The target is an HPt (histidine-containing phosphotransfer) domain-containing protein from Glaciimonas.

Target sequence: MNQANSYIYIDPLVLFNATGGDIESFRSLSHTFLEIAPPMFERLKTAILVGDAKLIGREIHSFRGTTALVGAIQLTSSLVELEQLVQDQGVSYLAQHIGKLWLLFCLVTQEVKDSIMYFQGDLG

Starting nanobody binder, numbered sequentially along the chain: EVQLVESGGGLVQAGGSLGLSCSASGLTLSSGINGWYRQAPGKQREFVARILNDGSTNYADTVKGRFTISRDNAKNTVYLQMNSLKPEDTAVYYCSSFTKSFKEYWGQGTLVTVSS

Predicted complex (target, then binder):
Amino acid sequence: MNQANSYIYIDPLVLFNATGGDIESFRSLSHTFLEIAPPMFERLKTAILVGDAKLIGREIHSFRGTTALVGAIQLTSSLVELEQLVQDQGVSYLAQHIGKLWLLFCLVTQEVKDSIMYFQGDLG
Amino acid sequence: EVQLVESGGGLVQAGGSLGLSCSASGLTLSSGINGWYRQAPGKQREFVARILNDGSTNYADTVKGRFTISRDNAKNTVYLQMNSLKPEDTAVYYCSSFTKSFKEYWGQGTLVTVSS
Repeated sequence: MNQANSYIYIDPLVLFNATGGDIESFRSLSHTFLEIAPPMFERLKTAILVGDAKLIGREIHSFRGTTALVGAIQLTSSLVELEQLVQDQGVSYLAQHIGKLWLLFCLVTQEVKDSIMYFQGDLG
Repeated sequence: EVQLVESGGGLVQAGGSLGLSCSASGLTLSSGINGWYRQAPGKQREFVARILNDGSTNYADTVKGRFTISRDNAKNTVYLQMNSLKPEDTAVYYCSSFTKSFKEYWGQGTLVTVSS
């Protein structure tokens, strides 16, 4: 039985299918995610700590577009919920969510790295 | 400096059990995500198990129900208990730690051989 790697926090087929099944494009975009996503998370964290509702909204939209590309459903859903929380309750209660977002993002990052190795194919 | 050191690897018969441990120095395991990966000869390294900073766990489907990851925060050590071992579990097992600053640390690996 051929078993694929278990992915709990991403779905690498989302990005792979978006590239038309092109392994080189998949690897390139996955590497780009690993390069650009950490600064995006840091900008969102900073916006939350500053309490700037407008900036938070812009950073959520930017970040969740990026997380959706790698099929990170849990993280993307948490960002959508955070956006609703800003609208419903304002910015004062957002800082307590940073820890969970960080944890989900770390797990997503770890699995994106794993997927690059898996989609390189067997070396031998 | 950071070091992760695995131990407990060896030769075991199919159906048997083996416990691996990973001791850390230079970092606190409980502040990050700790895991076990394995690499069989001629194959890519694959995820086995992870334990999060809140103690919750994830497992690859191929080991679920047979392997258990745990952590002793006082000893700064993460463990992998492997039960019902199969020849396809034969691999070098690596301990990992993924920190809050997105930095990864790996041990040197410990060989587990499961004979039929």

Every structure and every change in binding described here comes from prediction, not from measurement.

Trial 1 makes the swap p.Leu52Asp in the binder's CDR2, where the leucine rests against target Leu107. The predicted outcome for engagement of the target is a loss. The variant has no reliable binding pose, so its contacts cannot be read. A charged carboxylate is costly to strip of water, and a leucine on the target probably offers it nothing in return. The starting design remains the parent, the best design so far, on which the next trial builds.

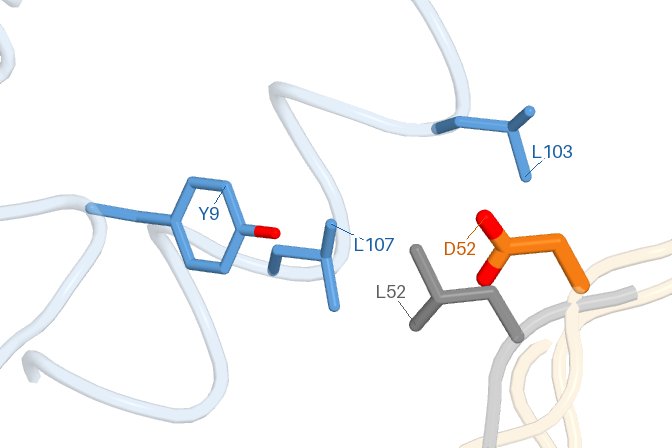
The p.Leu52Asp swap near target Tyr9, Leu103 and Leu107, with the old side chain in gray, the new one in orange and the target's residues in blue. Each close-up shows one of several predicted models, with close polar atoms joined by dashes; the text goes by what most predictions agree on, which may be fewer bonds.

Trial 2 combines p.Leu52Ile with p.Phe98Tyr. Binder Leu52 touches target Leu107, while Phe98, in CDR3, lies against target Cys106, Thr109 and Gln110. The pair is predicted to leave the binder about as potent at binding the target as the parent. Ile52 now meets target Leu103 instead of Leu107, and Tyr98 keeps the contact with Cys106 and forms a hydrogen bond to Thr109. Both swaps may be neutral, or one may offset the other. Neither is carried forward.

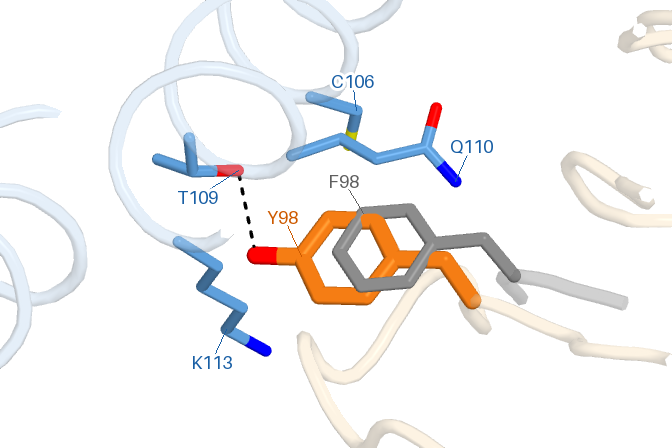
The p.Phe98Tyr swap beside target Cys106, Thr109, Gln110 and Lys113.

Trial 3 is p.Lys100Leu in CDR3. The lysine leans on target Trp102 and also makes a backbone hydrogen bond to it. In terms of predicted binding, the swap is an improvement over the parent. Leu100 preserves both interactions and also reaches target Cys106. Elsewhere, binder Asp61 gains a hydrogen bond and packing with target Asn5, and binder Arg45 loses touch with target Met117. The likely reason for the gain is that a tryptophan and a cysteine make a nonpolar surface, better covered by leucine than by a flexible, charged chain. This design becomes the parent.

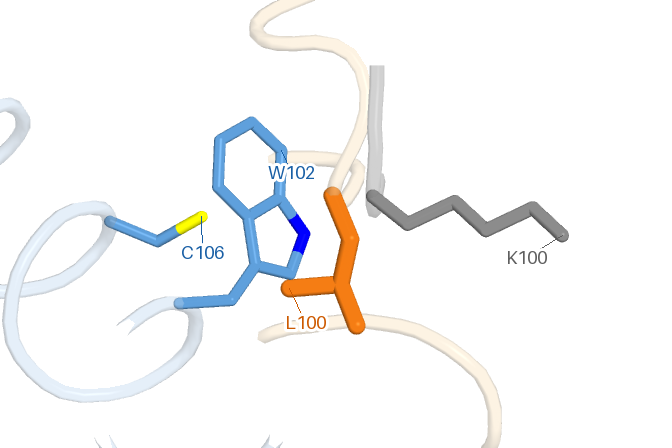
The p.Lys100Leu swap next to target Trp102 and Cys106.

Trial 4 turns to CDR2 with p.Arg50Tyr. In the parent, the arginine hydrogen-bonds to target Gln110 and forms salt bridges with target Glu111 and Asp114. There is reason to expect that the swap makes binding much weaker. No convincing complex emerges for the variant. Tyrosine can donate a hydrogen bond, but it has no positive charge for the acidic residues, and its rigid ring probably cannot follow the arginine's path. The parent keeps Arg50.

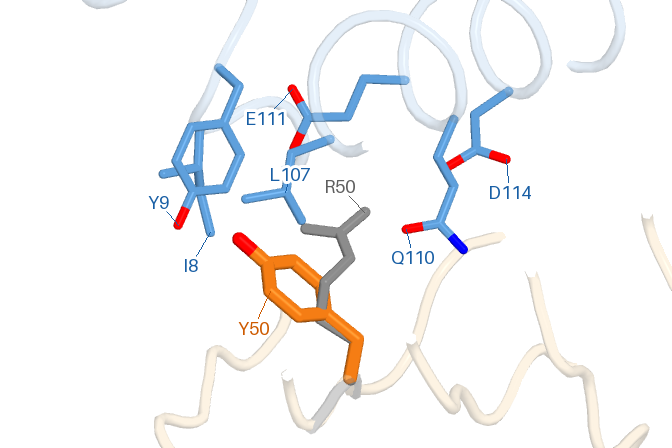
The p.Arg50Tyr variant laid onto the parent's pose, with target residues including Gln110, Glu111 and Asp114.

Trial 5 tries p.Arg50Lys, replacing the same arginine that links target Gln110, Glu111 and Asp114. The model suggests that this leaves affinity far lower than before. Again the binder cannot be placed with confidence, and the swap is dropped. Since lysine keeps the charge, charge alone seems insufficient. The site probably needs arginine's reach and its flat guanidinium group, which can donate hydrogen bonds in several directions at once.

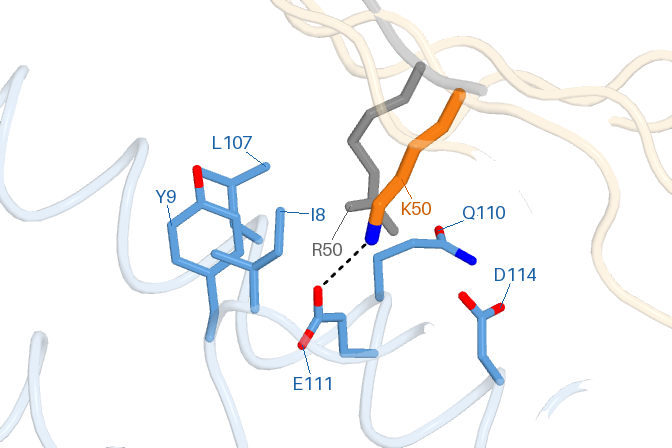
The p.Arg50Lys swap with target Leu107, Gln110, Glu111 and Asp114 among the residues drawn.

Trial 6 pairs p.Leu52Tyr with p.Ser96Thr. Binder Leu52 sits against target Leu107, and Ser96, at the base of CDR3, has no lasting contact with the target. The computed outcome for target engagement is a large loss. The pose is too uncertain to assign new contacts. A tyrosine ring may be too bulky beside Leu107, or the added methyl group at 96 may disturb the loop's footing. The trial cannot separate these possibilities, and both swaps are discarded.

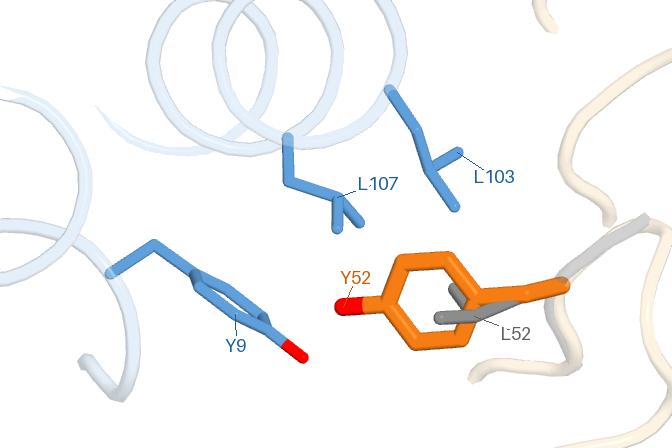
The p.Leu52Tyr swap laid onto the parent's pose, near target Tyr9, Leu103 and Leu107.

Trial 7 introduces p.Ser101Phe, at a CDR3 serine that does not consistently touch the target. According to the prediction, the swap may render the binder far less potent at binding than the parent. The variant finds no dependable pose, and the serine's contacts do not explain why. It does sit between binder Leu100 and Phe102, which both engage the target, so a large ring here might reshape the turn that presents them. Ser101 stays.

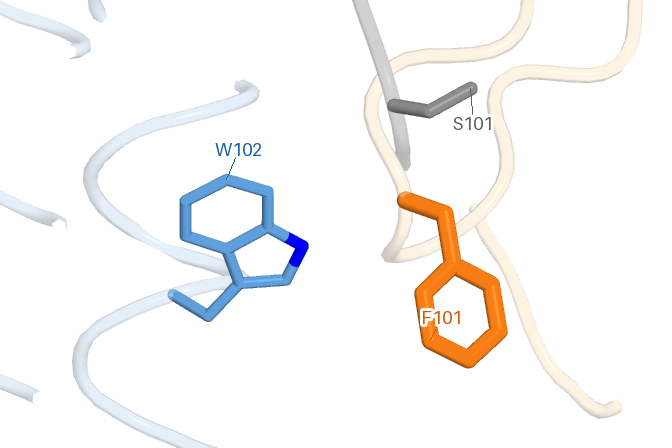
The p.Ser101Phe swap near target Trp102.

Trial 8 applies p.Leu100Val and p.Ser101Val together. Binder Leu100 covers target Trp102 and Cys106, with its backbone hydrogen-bonded to Trp102, while Ser101 has no regular partner on the target. In modelled binding, the pair is a long step backward from the parent. No trustworthy arrangement of the complex results. Valine is shorter than leucine and branches close to the backbone, so adjacent valines could both reduce coverage and strain the turn. Neither can be singled out from this trial, and neither is kept.

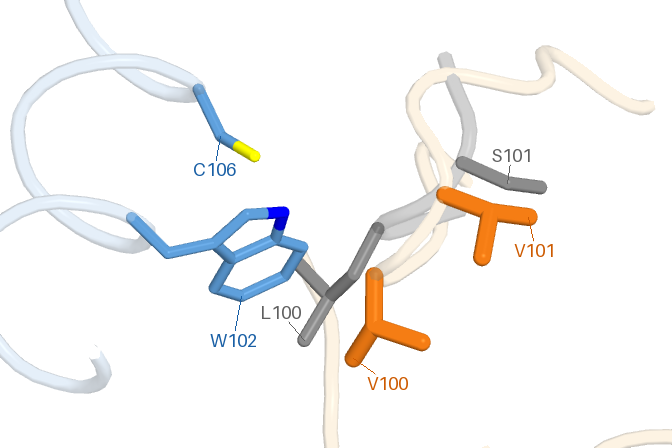
The p.Leu100Val and p.Ser101Val swaps beside target Trp102 and Cys106.

Trial 9 makes p.Phe98Tyr on its own. In the current parent, the phenylalanine lies across target Cys106, Thr109, Gln110 and Lys113. The swap is expected to make binding stronger. Tyr98 still packs against Cys106, Gln110 and Lys113, and it hydrogen-bonds to Thr109. Binder Phe102 also gains a backbone hydrogen bond to target Lys113, although binder Glu104 comes close to the like-charged target Asp114. Tyrosine probably suits this partly polar stretch of helix because it keeps the ring and adds a hydroxyl. The flat result in trial 2 could reflect either the accompanying Ile52 or the different parent. The Tyr98 design becomes the parent.

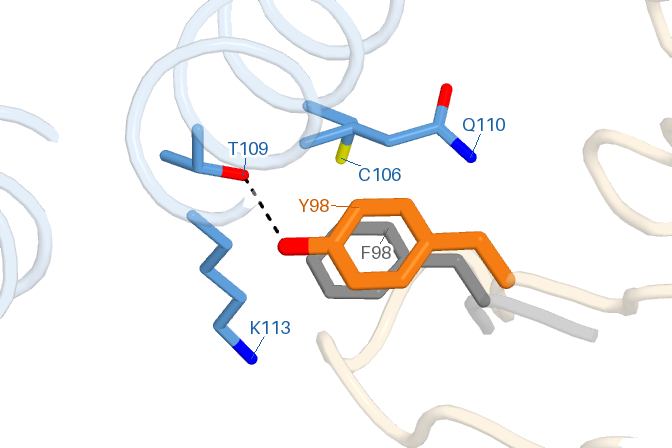
The p.Phe98Tyr swap against target Cys106, Thr109, Gln110 and Lys113.

Trial 10 is p.Phe102Trp in CDR3. This binder phenylalanine nestles among target Pro38, Trp102, Phe105, Cys106 and Thr109, with a backbone hydrogen bond to target Lys113. The model puts the variant's affinity far below the parent's. It yields no well-defined pose. The surrounding residues appear to form a mostly nonpolar pocket that a phenyl ring already fills, leaving little room for the larger indole. The binder retains Phe102.

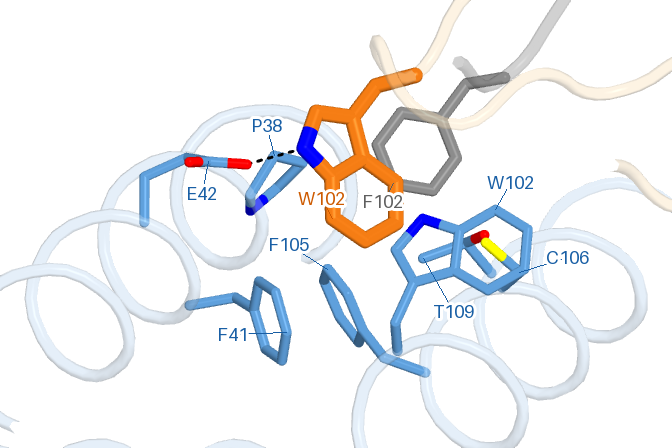
The p.Phe102Trp swap among target residues including Pro38, Trp102, Phe105, Cys106 and Thr109.

Trial 11 brings p.Tyr98Arg, replacing the ring that rests on target Cys106, Gln110 and Lys113 and hydrogen-bonds to Thr109. For engagement of the target, the predicted outcome is a heavy loss. The binder's placement becomes uncertain. Arginine can form hydrogen bonds, but it probably cannot reproduce the rigid aromatic packing, and it would bring a positive charge next to target Lys113. The swap is not adopted.

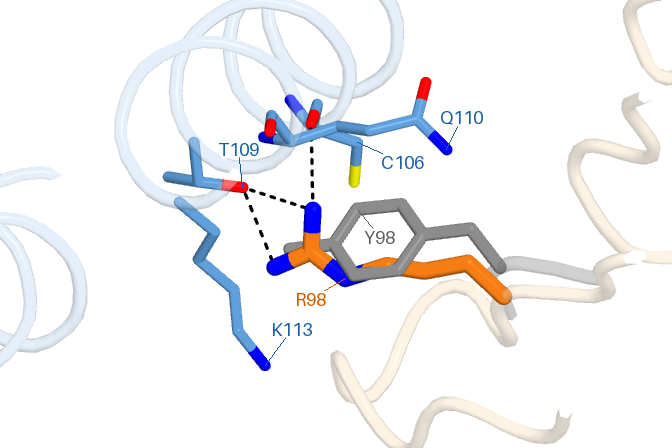
The p.Tyr98Arg swap beside target Cys106, Thr109, Gln110 and Lys113.

Trial 12 tests p.Tyr98Gly, at the same tyrosine that spans target Cys106, Thr109, Gln110 and Lys113. The prediction is that the swap renders the binder much less potent at binding than the parent. No credible bound structure is found. Glycine removes both ring and hydroxyl, which likely leaves a gap in the middle of the interface and loosens CDR3. The parent is unchanged.

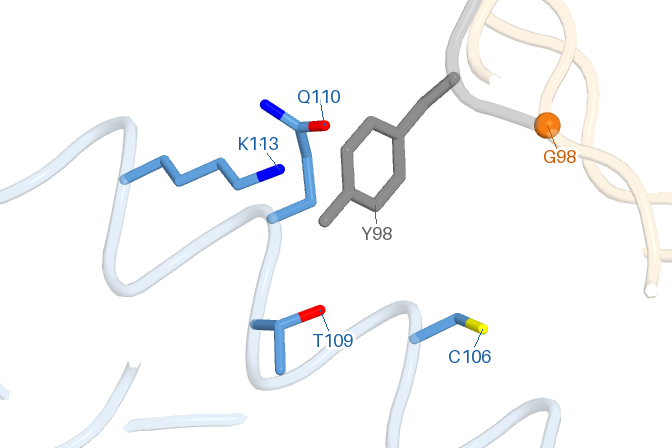
The p.Tyr98Gly swap facing target Cys106, Thr109, Gln110 and Lys113.

Trial 13 makes p.Asn53Phe in CDR2, where the asparagine touches target Leu103. In terms of computed binding, this is a major step backward from the parent. Phe53 still touches Leu103, and binder Gln44 gains a hydrogen bond to the backbone of target Tyr118, but binder Leu100 loses its backbone hydrogen bond to target Trp102. One inference is that the bulky ring shifts how the binder sits, spoiling a neighboring interaction without finding a new partner of its own. The swap is set aside.

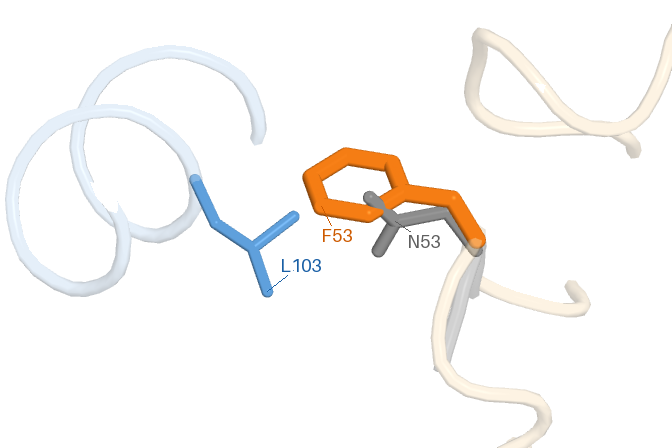
The p.Asn53Phe swap next to target Leu103.

Trial 14 combines p.Leu52Pro and p.Tyr98Pro. Binder Leu52 contacts target Leu107, and Tyr98 lies along target Cys106, Gln110 and Lys113 while hydrogen-bonding to Thr109. There is reason to expect far weaker binding from this pair. The modelled complex is too doubtful to interpret. Each proline removes a contacting side chain and a backbone hydrogen-bond donor, so either could be responsible. Neither is carried forward.

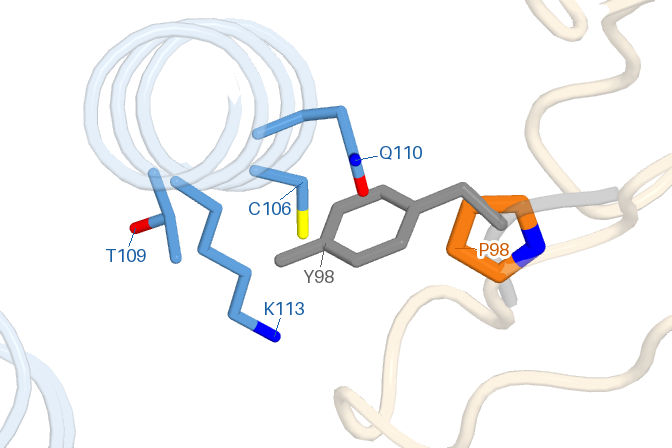
The p.Tyr98Pro swap beside target Cys106, Thr109, Gln110 and Lys113.

Trial 15 makes p.Asn53Pro and p.Asn58Glu, both in CDR2. Binder Asn53 touches target Leu103, while Asn58 lies against target Ile8 and Tyr9, in a loop near the N terminus, and hydrogen-bonds to Tyr9. The model suggests that the pair leaves affinity far higher than before. Pro53 and Glu58 keep the same partners as the asparagines, so the contacts alone do not account for the gain. Proline may steady the CDR2 turn and offer Leu103 a compact nonpolar surface, without the bulk of phenylalanine. Glutamate may accept a better hydrogen bond from Tyr9. The credit cannot be divided, and both swaps enter the new parent.

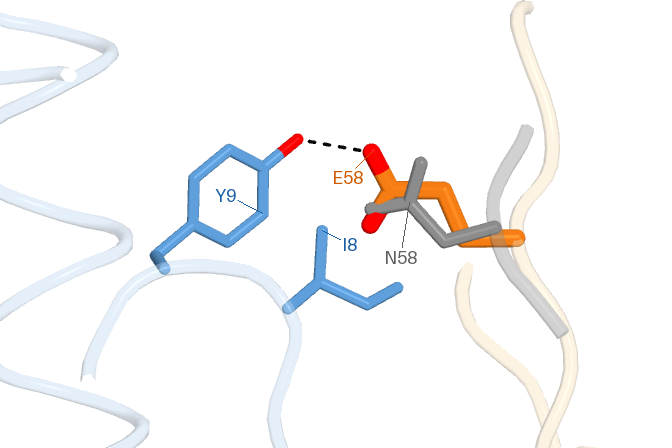
The p.Asn58Glu swap beside target Ile8 and Tyr9.

Trial 16 pairs p.Thr28Ile in CDR1 with p.Lys103Glu in CDR3. Neither binder residue is in steady contact with the target. The predicted outcome for engagement is essentially no change. The new side chains also stay clear of the target, although binder Gln44 now touches target Gly121 and binder Arg50 touches target Leu107. Both positions probably face solvent, which would explain why even a charge reversal is tolerated. The parent stays as it is.

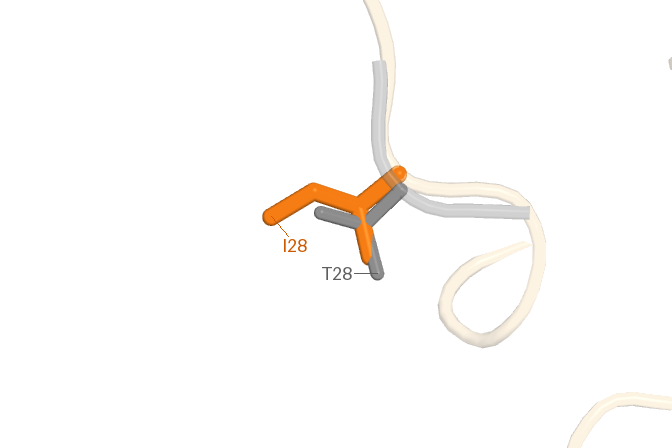
The p.Thr28Ile swap, with no target residue close enough to be drawn.

Trial 17 makes p.Leu100Val alone. In this parent, the leucine packs against target Cys106 and its backbone hydrogen-bonds to target Trp102. By the model's estimate, the swap renders the binder far less potent at binding. Val100 keeps the hydrogen bond and touches Trp102, but no longer reaches Cys106. Other contacts shift too: binder Arg50 gains target Leu107, binder Phe102 gains target Phe41, and binder Glu104 forms a salt bridge with target Lys113. Meanwhile, packing is lost between binder Arg45, Arg50 and Tyr98 and target Met117, Glu111 and Lys113, respectively. Nonpolar character alone seems insufficient at 100, where leucine's length and shape probably matter. Valine here may also have contributed to the loss in trial 8. The swap is dropped.

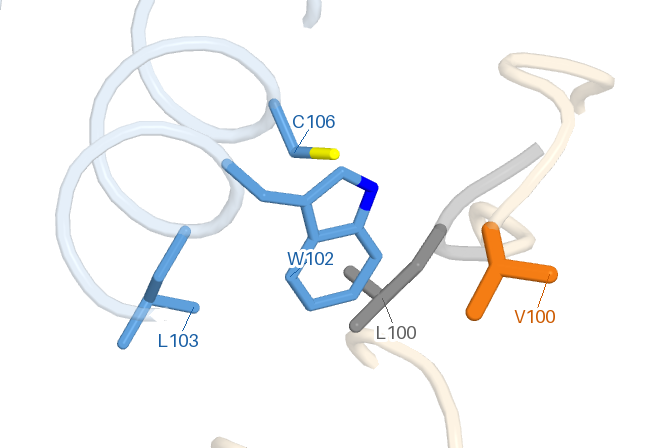
The p.Leu100Val swap near target Trp102, Leu103 and Cys106.

The best design overall is the one from trial 15, carrying p.Asn53Pro, p.Asn58Glu, p.Phe98Tyr and p.Lys100Leu. It is predicted to bind far better than the starting design, and its interface is modelled with confidence.

Final binder sequence: EVQLVESGGGLVQAGGSLGLSCSASGLTLSSGINGWYRQAPGKQREFVARILPDGSTEYADTVKGRFTISRDNAKNTVYLQMNSLKPEDTAVYYCSSYTLSFKEYWGQGTLVTVSS

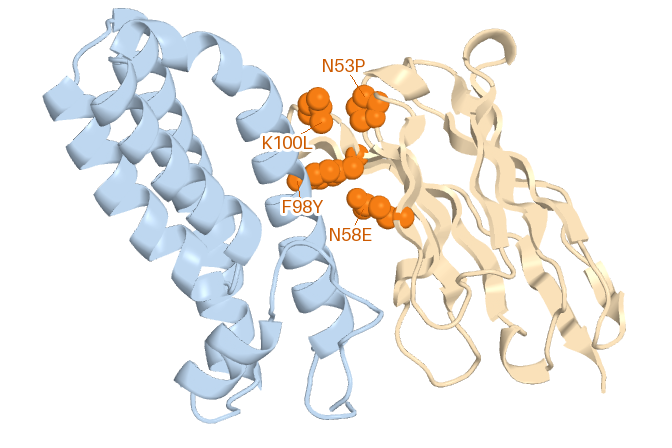
The whole final complex, with the target in pale blue, the binder in pale orange and the side chains that differ from the start as orange spheres.

The predictions favor a binder that follows the target's helical surface from Trp102 to Tyr118, with nonpolar side chains at one end and polar ones further along. In CDR3, that means leucine at 100 to reach target Cys106, phenylalanine at 102 for the pocket around target Pro38, Trp102 and Phe105, and tyrosine at 98 to combine ring packing with a hydrogen bond to target Thr109. Binder Ile33, Leu52 and Pro53 cover the nonpolar patch at target Leu103 and Leu107. Arginine is favored at 50 for target Gln110 and Glu111, and Glu58 engages target Ile8 and Tyr9, though its benefit is seen only together with Pro53. Framework residues Tyr37, Gln44 and Arg45 extend the modelled interface over target Asp114 to Gln120, but are untested, as is Ile33.

The same predictions argue against replacing binder Arg50, even with lysine, placing an acid at 52, losing the aromatic ring at 98, shortening Leu100 to valine, or adding bulky rings at 53, 101 or 102. Positions 28 and 103 of the binder appear tolerant, but Ser101 shows that a residue without target contacts is not always free to change.